# Designing a nanobody against alkylphosphonate utilization protein

Target, alkylphosphonate utilization protein from Bdellovibrionota: MSEQNHNCPECNSSNTYPDGNMWACPECFHEWNPQAQDNPGDSTSSSESTPAFLDANGVPLSTGDTVATTKDLKMGKDTIKSGTKVKNIRLLDDPVDGHDIACKLPGHGSIYLKCSVVKKLS

Starting nanobody, numbered sequentially along the chain: EVQLVESGGGLVQPGGSLRLSCTTSTSIRYFPETGWYRQAPGKQRELVASIDVAGMTDYADSMKGRFTISRDNARNTVFLEMNNLTTEDTAVYYCNALENFAYYPSYNYWGQGTQVTVSS

A model of the two together, with the target as the first chain:
């Protein structure tokens, strides 16, 4: 029996409430999907929570992952070419202007990217 | 407008120490990389140290072990602690902040510089 399946994963508050397909915490304003899909027959240890950071294909990302850009990213007169590999990404719990990845990109230095324009390579 | 304000420069004897500070007028979170550069008379501006938002640092070889860069996001401040200074460290020290987001042009912002003079 799972009597605590809707506590906030960030602050462990029991005051959480459903909001559409998601749950929300009024105390820390965290939102999550408690209905994570499990594959039948997979005996691999799984994460205790669904990551909030999904690549362009819906694959969960973690800090330290290697990703590649999925399309050309315009930067004024400059362009980050599709397929540009980025190692050791850092995910930002508090995104900066909608950008939730911090990384170092060859030819462009330290930069903020979005999970939605990368794919996980490992 | 983004402004970087340096402080902490001055005159110091060889072997002495200084701590430089740089405060950003906007949230330092907008800058995935910040750092310190210096320019001595008749020389080109050179990197001293940089630090990214993840805390990863880079130092010029001659500064290794003597200088320490740090970043305080809550105070919008970048620090450079300089120890065991020599006359060859005499220069104007500049704060740098890189604004760099996918889908936006990148911008480097610079402070006005603070003079460090190492002299007996």
């Amino acid at each position: 029996m799972s009597e605590q399946n809707h506590n906030c994963p960030e602050c462990n508050s029991s005051n959480t409430y459903p909001d559409g397909n998601m749950w929300a915490c009024p105390e820390c304003f965290h939102e999550w999907n408690p209905q994570a899909q499990d594959n039948p027959g997979d005996s691999t240890s799984s994460s205790e929570s669904t990551p909030a950071f999904l690549d362009a294909n819906g694959v969960p990302l973690s800090t330290g992952d290697t990703v590649a850009t999925t399309k050309d990213l315009k930067m004024g007169k400059d362009t980050i070419k599709s397929g540009t590999k980025v190692k050791n990404i850092r995910l930002l719990d508090d995104p900066v202007d909608g950008h939730d990845i911090a990384c170092k990109l060859p030819g462009h230095g330290s930069i903020y990217l979005k999970c939605s324009v990368v794919k996980k390579l490992s | 407008e983004v402004q970087l304000v340096e402080s902490g420069g001055g005159l110091v004897q060889p072997g002495g120490s200084l701590r430089l500070s740089c405060t950003t007028s906007t949230s330092i979170r907008y800058f995935p990389e910040t750092g310190w550069y210096r320019q001595a008379p008749g020389k080109q501006r050179e990197l001293v140290a940089s630090i990214d938002v993840a805390g990863m640092t880079d130092y010029a070889d001659s500064m290794k072990g003597r200088f320490t860069i740090s970043r305080d996001n809550a105070r919008n401040t970048v620090f450079l602690e300089m120890n065991n200074l020599t006359t060859e460290d005499t220069a104007v020290y500049y704060c740098n902040a890189l604004e760099n987001f996918a889908y936006y042009p990148s911008y480097n912002y610079w402070g006005q510089g603070t003079q460090v003079t190492v002299s007996s």

All structures and binding effects here come from computation, not measurement.

## 1. Y103→Q and Y104→I

Predicted engagement of the target by the Y103→Q, Y104→I variant stays about level. In CDR3, Q103 still rests against target L73 but lacks the tyrosine's contact with V117 and backbone hydrogen bond with K74. I104 cannot make Y104's side-chain hydrogen bond to target D97 and only grazes the surface. Both tyrosines therefore seem dispensable, but the starting design is kept.

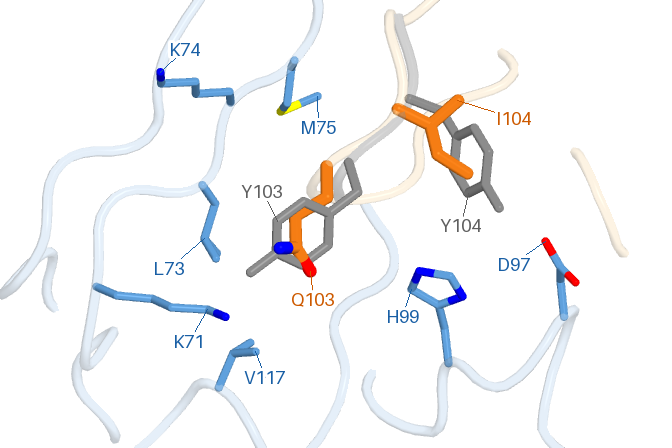
Y103→Q and Y104→I near target L73, K74, D97 and H99, with old side chains gray, new ones orange and target residues blue. Dashes in these pictures mark polar contacts in a single prediction; the description keeps to bonds found in a majority of the models.

## 2. F31→L, E33→Y and P105→E

Together, F31→L, E33→Y and P105→E are predicted to leave the nanobody binding far less tightly. Previously, E33 in CDR1 hydrogen-bonds to target S110, F31 brushes target Y112, and P105 in CDR3 lies against target G76. The variant cannot be placed reliably on the target, so the responsible substitution is unknown.

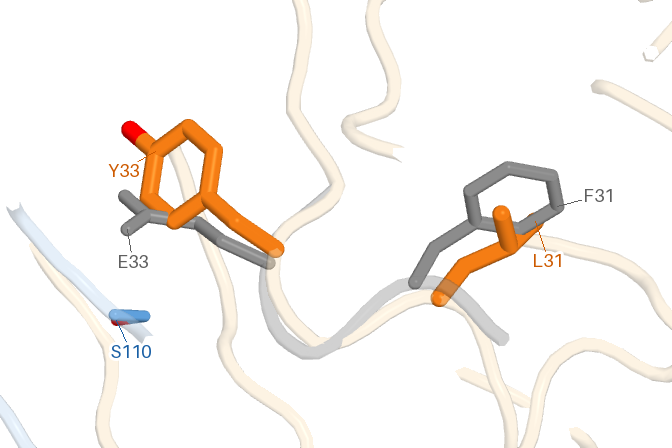
E33→Y and F31→L near target S110, with the variant laid onto the earlier pose.

## 3. Y30→F, F101→Y and Y103→Q

With Y30→F, F101→Y and Y103→Q installed, the design is expected to be an equivalent binder. F30 still meets target V96, Y101 still lies against target V96, H99 and Y112, and Q103 again retains only target L73. At binder positions 30 and 101, a hydroxyl on the ring appears to matter little. None of the three is kept.

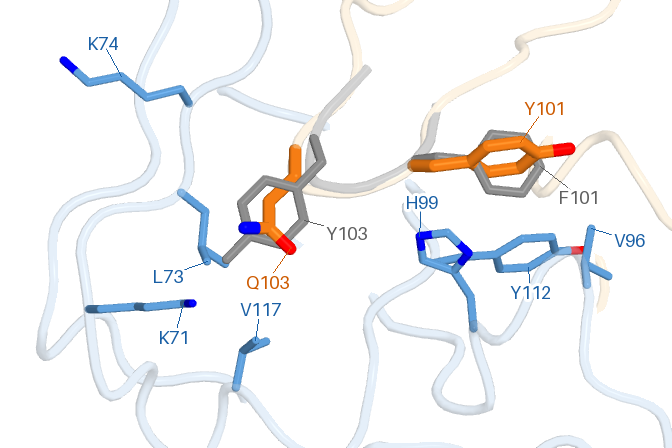
F101→Y and Y103→Q among target L73, V96, H99 and Y112.

## 4. F31→L, F101→V and Y104→F

For the F31→L, F101→V, Y104→F variant, computed affinity is far lower than for the best design so far. No dependable binding arrangement emerges. Valine removes the ring that spans target V96, H99 and Y112, while F104 lacks a hydroxyl to offer target D97. Since design 1 tolerates losing Y104, suspicion falls on V101 or L31.

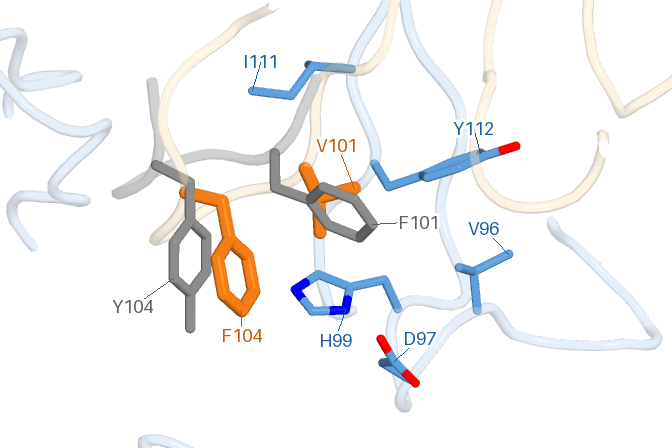
F101→V and Y104→F beside target V96, D97, H99 and Y112.

## 5. N100→S and P105→I

The predicted verdict on N100→S with P105→I is a greatly impaired binder. In CDR3, the N100 side chain hydrogen-bonds to the backbone of target H108 and S110. Serine keeps the contact with target I111 and backbone pairing with Y112 but loses those side-chain bonds, perhaps because it is too short. I105 touches target G76 as proline does, making S100 the likelier cause, though losing proline's stiffness may contribute.

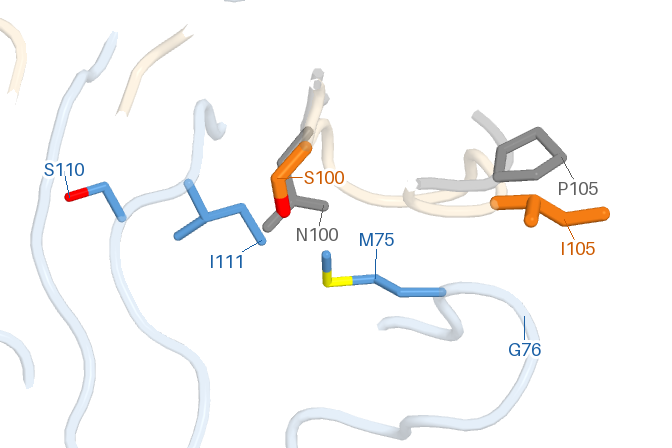
N100→S and P105→I near target G76, S110 and I111, with the old binder laid onto the new pose.

## 6. A102→L

Introduced into CDR3, A102→L has little effect on modelled binding. Leucine preserves the backbone pairing with target Y112 and reaches beyond L113 to L73, K114 and V117, while binder Y104 leaves target H99. There is room for a larger hydrophobic side chain, but filling it brings no clear benefit, and alanine stays.

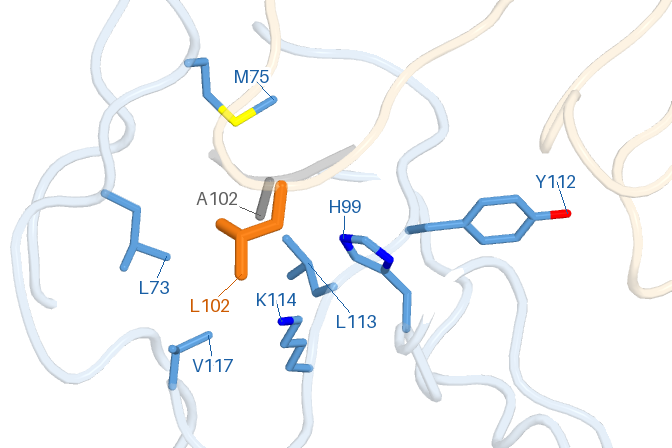
Binder A102→L among target L73, Y112, L113, K114 and V117.

## 7. D52→M

Predicted engagement of the target by the D52→M variant intensifies. In CDR2, aspartate only skims target S110, whereas methionine settles against target K104. Nearby, binder V53 gains contact with target A102 and Y112, and binder A54 trades target R90 for target A102. A flexible, nonpolar side chain plausibly suits these strands better than a charge with no steady partner there. This becomes the best design so far.

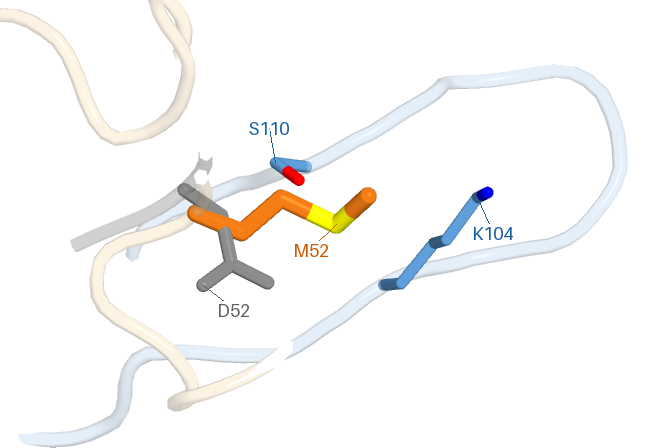
D52→M beside target K104 and S110.

## 8. Y30→R

Y30→R is predicted to leave the nanobody binding about as tightly. The arginine in CDR1 makes only glancing contact with target V96 and Y112. Binder R29 gains packing against target D94 while M52 loses target K104, changes that may offset each other. Y30 is retained.

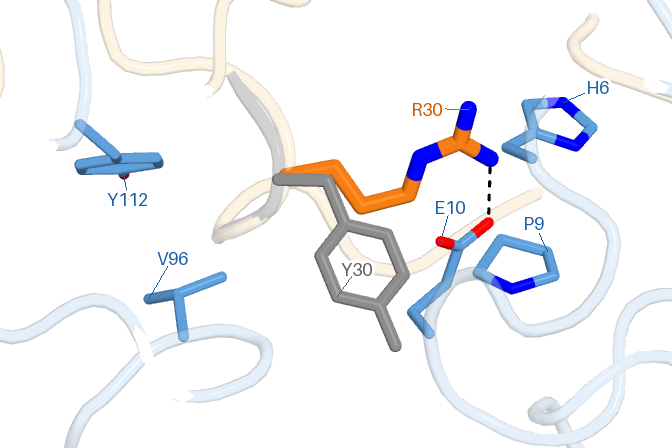
Y30→R with target V96 and Y112, the old binder laid onto the new pose.

## 9. M56→Q, Y103→D and Y104→R

With M56→Q, Y103→D and Y104→R installed, the design is expected to be a superior binder. D103 gives up the tyrosine's contacts with target L73, K74 and V117 and hydrogen-bonds to target H99. R104 exchanges packing against H99 for a salt bridge with target D97, which binder Y30 now also hydrogen-bonds to. In CDR2, Q56 loses methionine's contact with target K104.

Polar pairing with the target's acidic loop is a plausible source of the gain, although no substitution is tested alone. All three are carried forward.

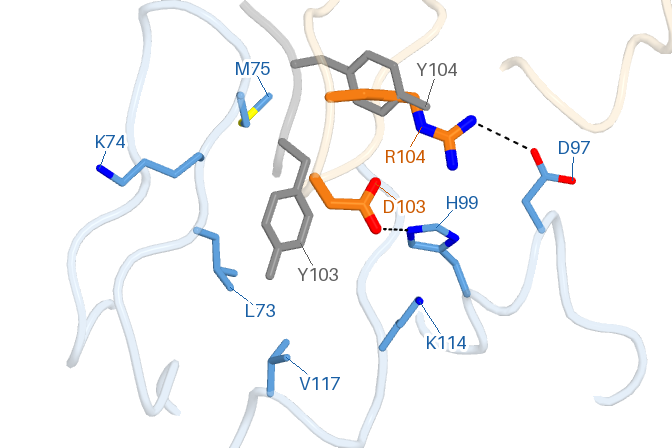
Y103→D and Y104→R near target L73, K74, D97 and H99.

## 10. R29→N and P32→R

For the R29→N, P32→R variant, computed affinity is far lower than for the best design so far. No trustworthy complex is obtained, leaving only the old CDR1 contacts as clues. Neutral asparagine cannot reproduce R29's salt bridge with target D94, and arginine brings bulk and charge where proline fits against target S110, I111 and Y112. Either could be responsible.

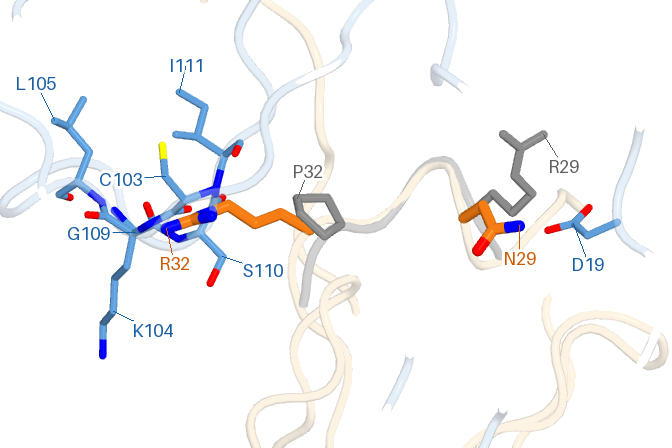
P32→R and R29→N with target K104, S110 and I111, the variant laid onto the earlier pose.

## 11. Y30→V, P32→F and L98→Y

The predicted verdict on Y30→V, P32→F and L98→Y is a much poorer binder. V30 loses the hydrogen bond to target D97, and Y98 finds no lasting contact. F32 still meets target S110, I111 and Y112, but the binder shifts and its E33 loses target S110. The large ring may displace CDR1, though its effect is not isolated.

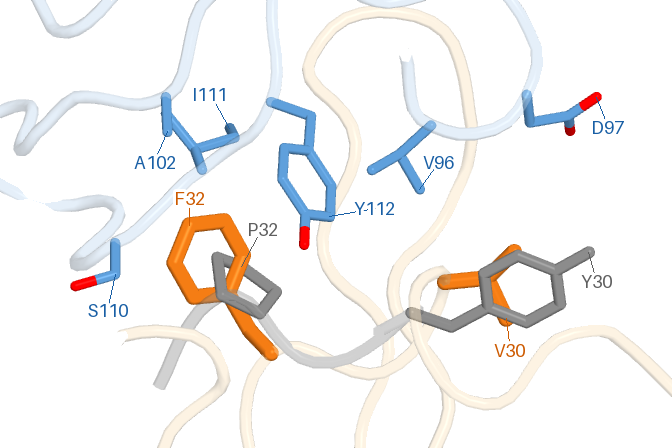
P32→F and Y30→V beside target V96, D97, S110 and Y112.

## 12. G55→D, R104→K and P105→F

Introduced together, G55→D, R104→K and P105→F severely impair modelled binding. The new lysine keeps the salt bridge with target D97, but F105 only brushes target M75 and G76, where proline sits snugly. D55 has no stable partner. The binder moves, parting its Y30 from target D97 and its V53 from target R90. Keeping the charge pair is not enough here, perhaps because proline helps shape CDR3.

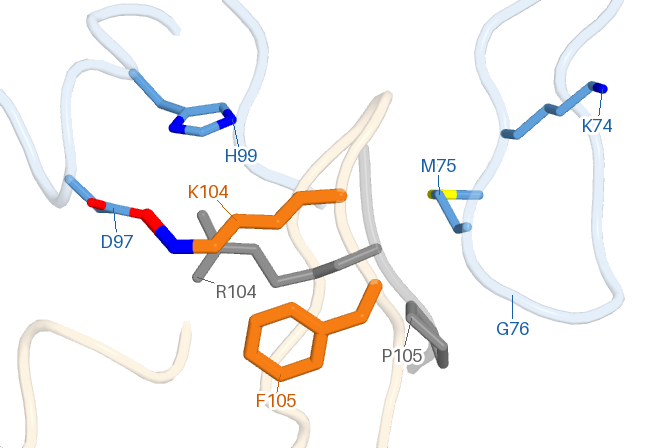
R104→K and P105→F near target K74, M75, G76 and D97.

## 13. I51→L and Q56→K

Predicted engagement by the I51→L, Q56→K variant is essentially unchanged. Neither CDR2 position holds a consistent contact with the target before or after, which fits the neutral result. Neither substitution is adopted.

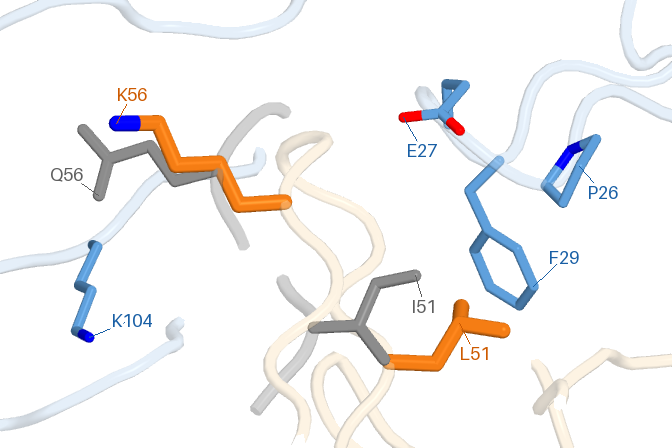
I51→L and Q56→K with target P26, E27, F29 and K104.

## 14. V53→L and N100→L

V53→L and N100→L are predicted to leave the nanobody binding far less tightly. L100 retains target I111 and the backbone pairing with Y112, but its nonpolar side chain cannot hydrogen-bond to H108 and S110. L53 reaches target L92 while losing target R90 and A102, and the binder shifts. Together with design 5, this points to a need for the N100 amide, although both designs carry a second substitution.

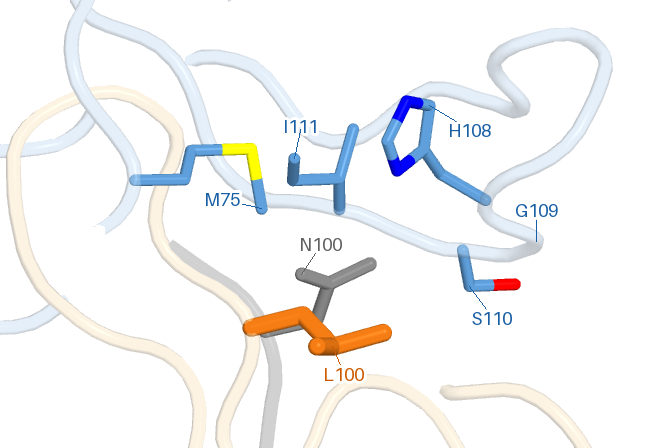
N100→L beside target H108, G109, S110 and I111.

## 15. F31→L, V53→D and D58→S

With F31→L, V53→D and D58→S installed, the design is expected to be an inferior binder. D53 gains a hydrogen bond to target Y112 but loses valine's packing against target A102 and backbone bond to R90. Binder positions 31 and 58 have little target contact either way. Placing a charge on a partly nonpolar patch may cost more than the new bond repays, though L31 or S58 could act indirectly.

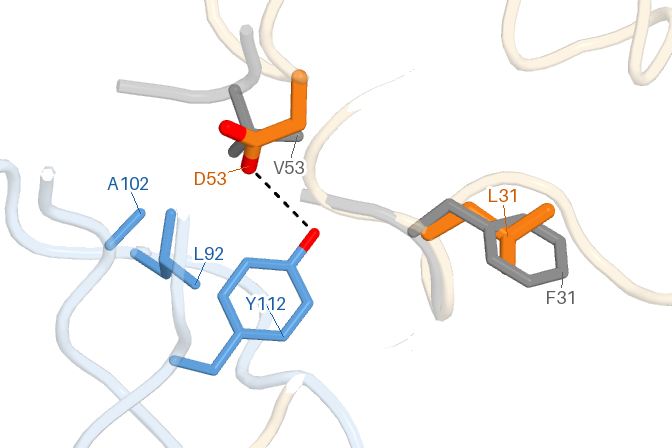
V53→D and F31→L near target L92, A102 and Y112.

## 16. P32→V and G55→D

Introduced together, P32→V and G55→D improve modelled binding. Valine covers the same target residues as proline: S110, I111 and Y112. The binder resettles, adding packing of R29 against target D94 and of M52 against target C103 and S110, while Y30 loses its contact with target V96 and hydrogen bond to D97. D55 makes no persistent contact, so compact, nonpolar V32 is the likelier contributor, though this is unproven. Both substitutions are kept.

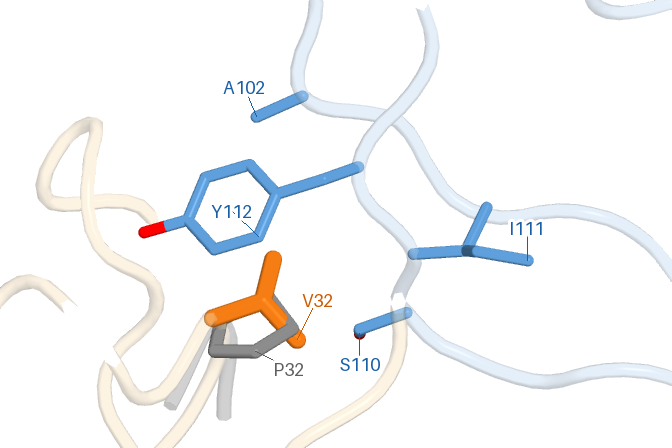
P32→V beside target A102, S110, I111 and Y112.

## What this target wants from a binder

Design 16 is the best overall and is predicted to bind far better than the start. It carries P32→V, D52→M, G55→D, M56→Q, Y103→D and Y104→R.

Final sequence: EVQLVESGGGLVQPGGSLRLSCTTSTSIRYFVETGWYRQAPGKQRELVASIMVADQTDYADSMKGRFTISRDNARNTVFLEMNNLTTEDTAVYYCNALENFADRPSYNYWGQGTQVTVSS

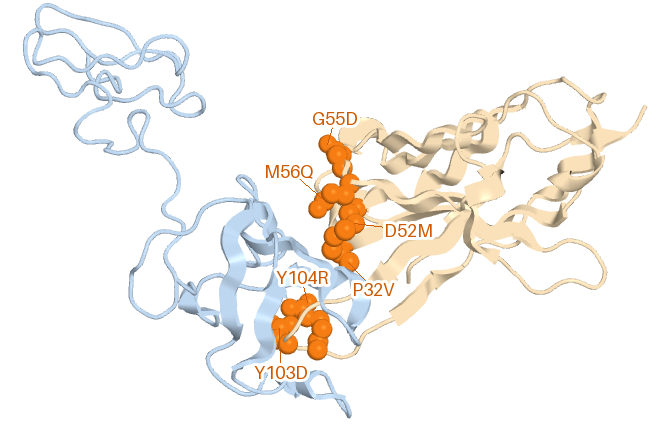
The final complex, with the target pale blue, the binder pale orange and side chains that differ from the start as orange spheres.

The predictions favor a binder centered on the target strand from H108 to L113. Binder N100 and A102 pair their backbones with target Y112, and the N100 amide adds hydrogen bonds along that strand. Beside them belong an aromatic ring at binder position 101, a compact nonpolar residue at 32, and E33 bonding to target S110. In CDR2, nonpolar side chains at 52 and 53 are favored, with M52 the only gain traced to a single substitution.

At the target's acidic loop, the predictions favor complementary partners: binder R29 for target D94, R104 for D97, and D103 for H99. Binder positions 30, 51, 56 and 102 tolerate some variation.

The predictions argue against replacing R29, F31, E33, N100 or P105, removing the ring at 101, or placing bulk at 32 or charge at 53. Each of these cautions comes from combined substitutions and remains an inference.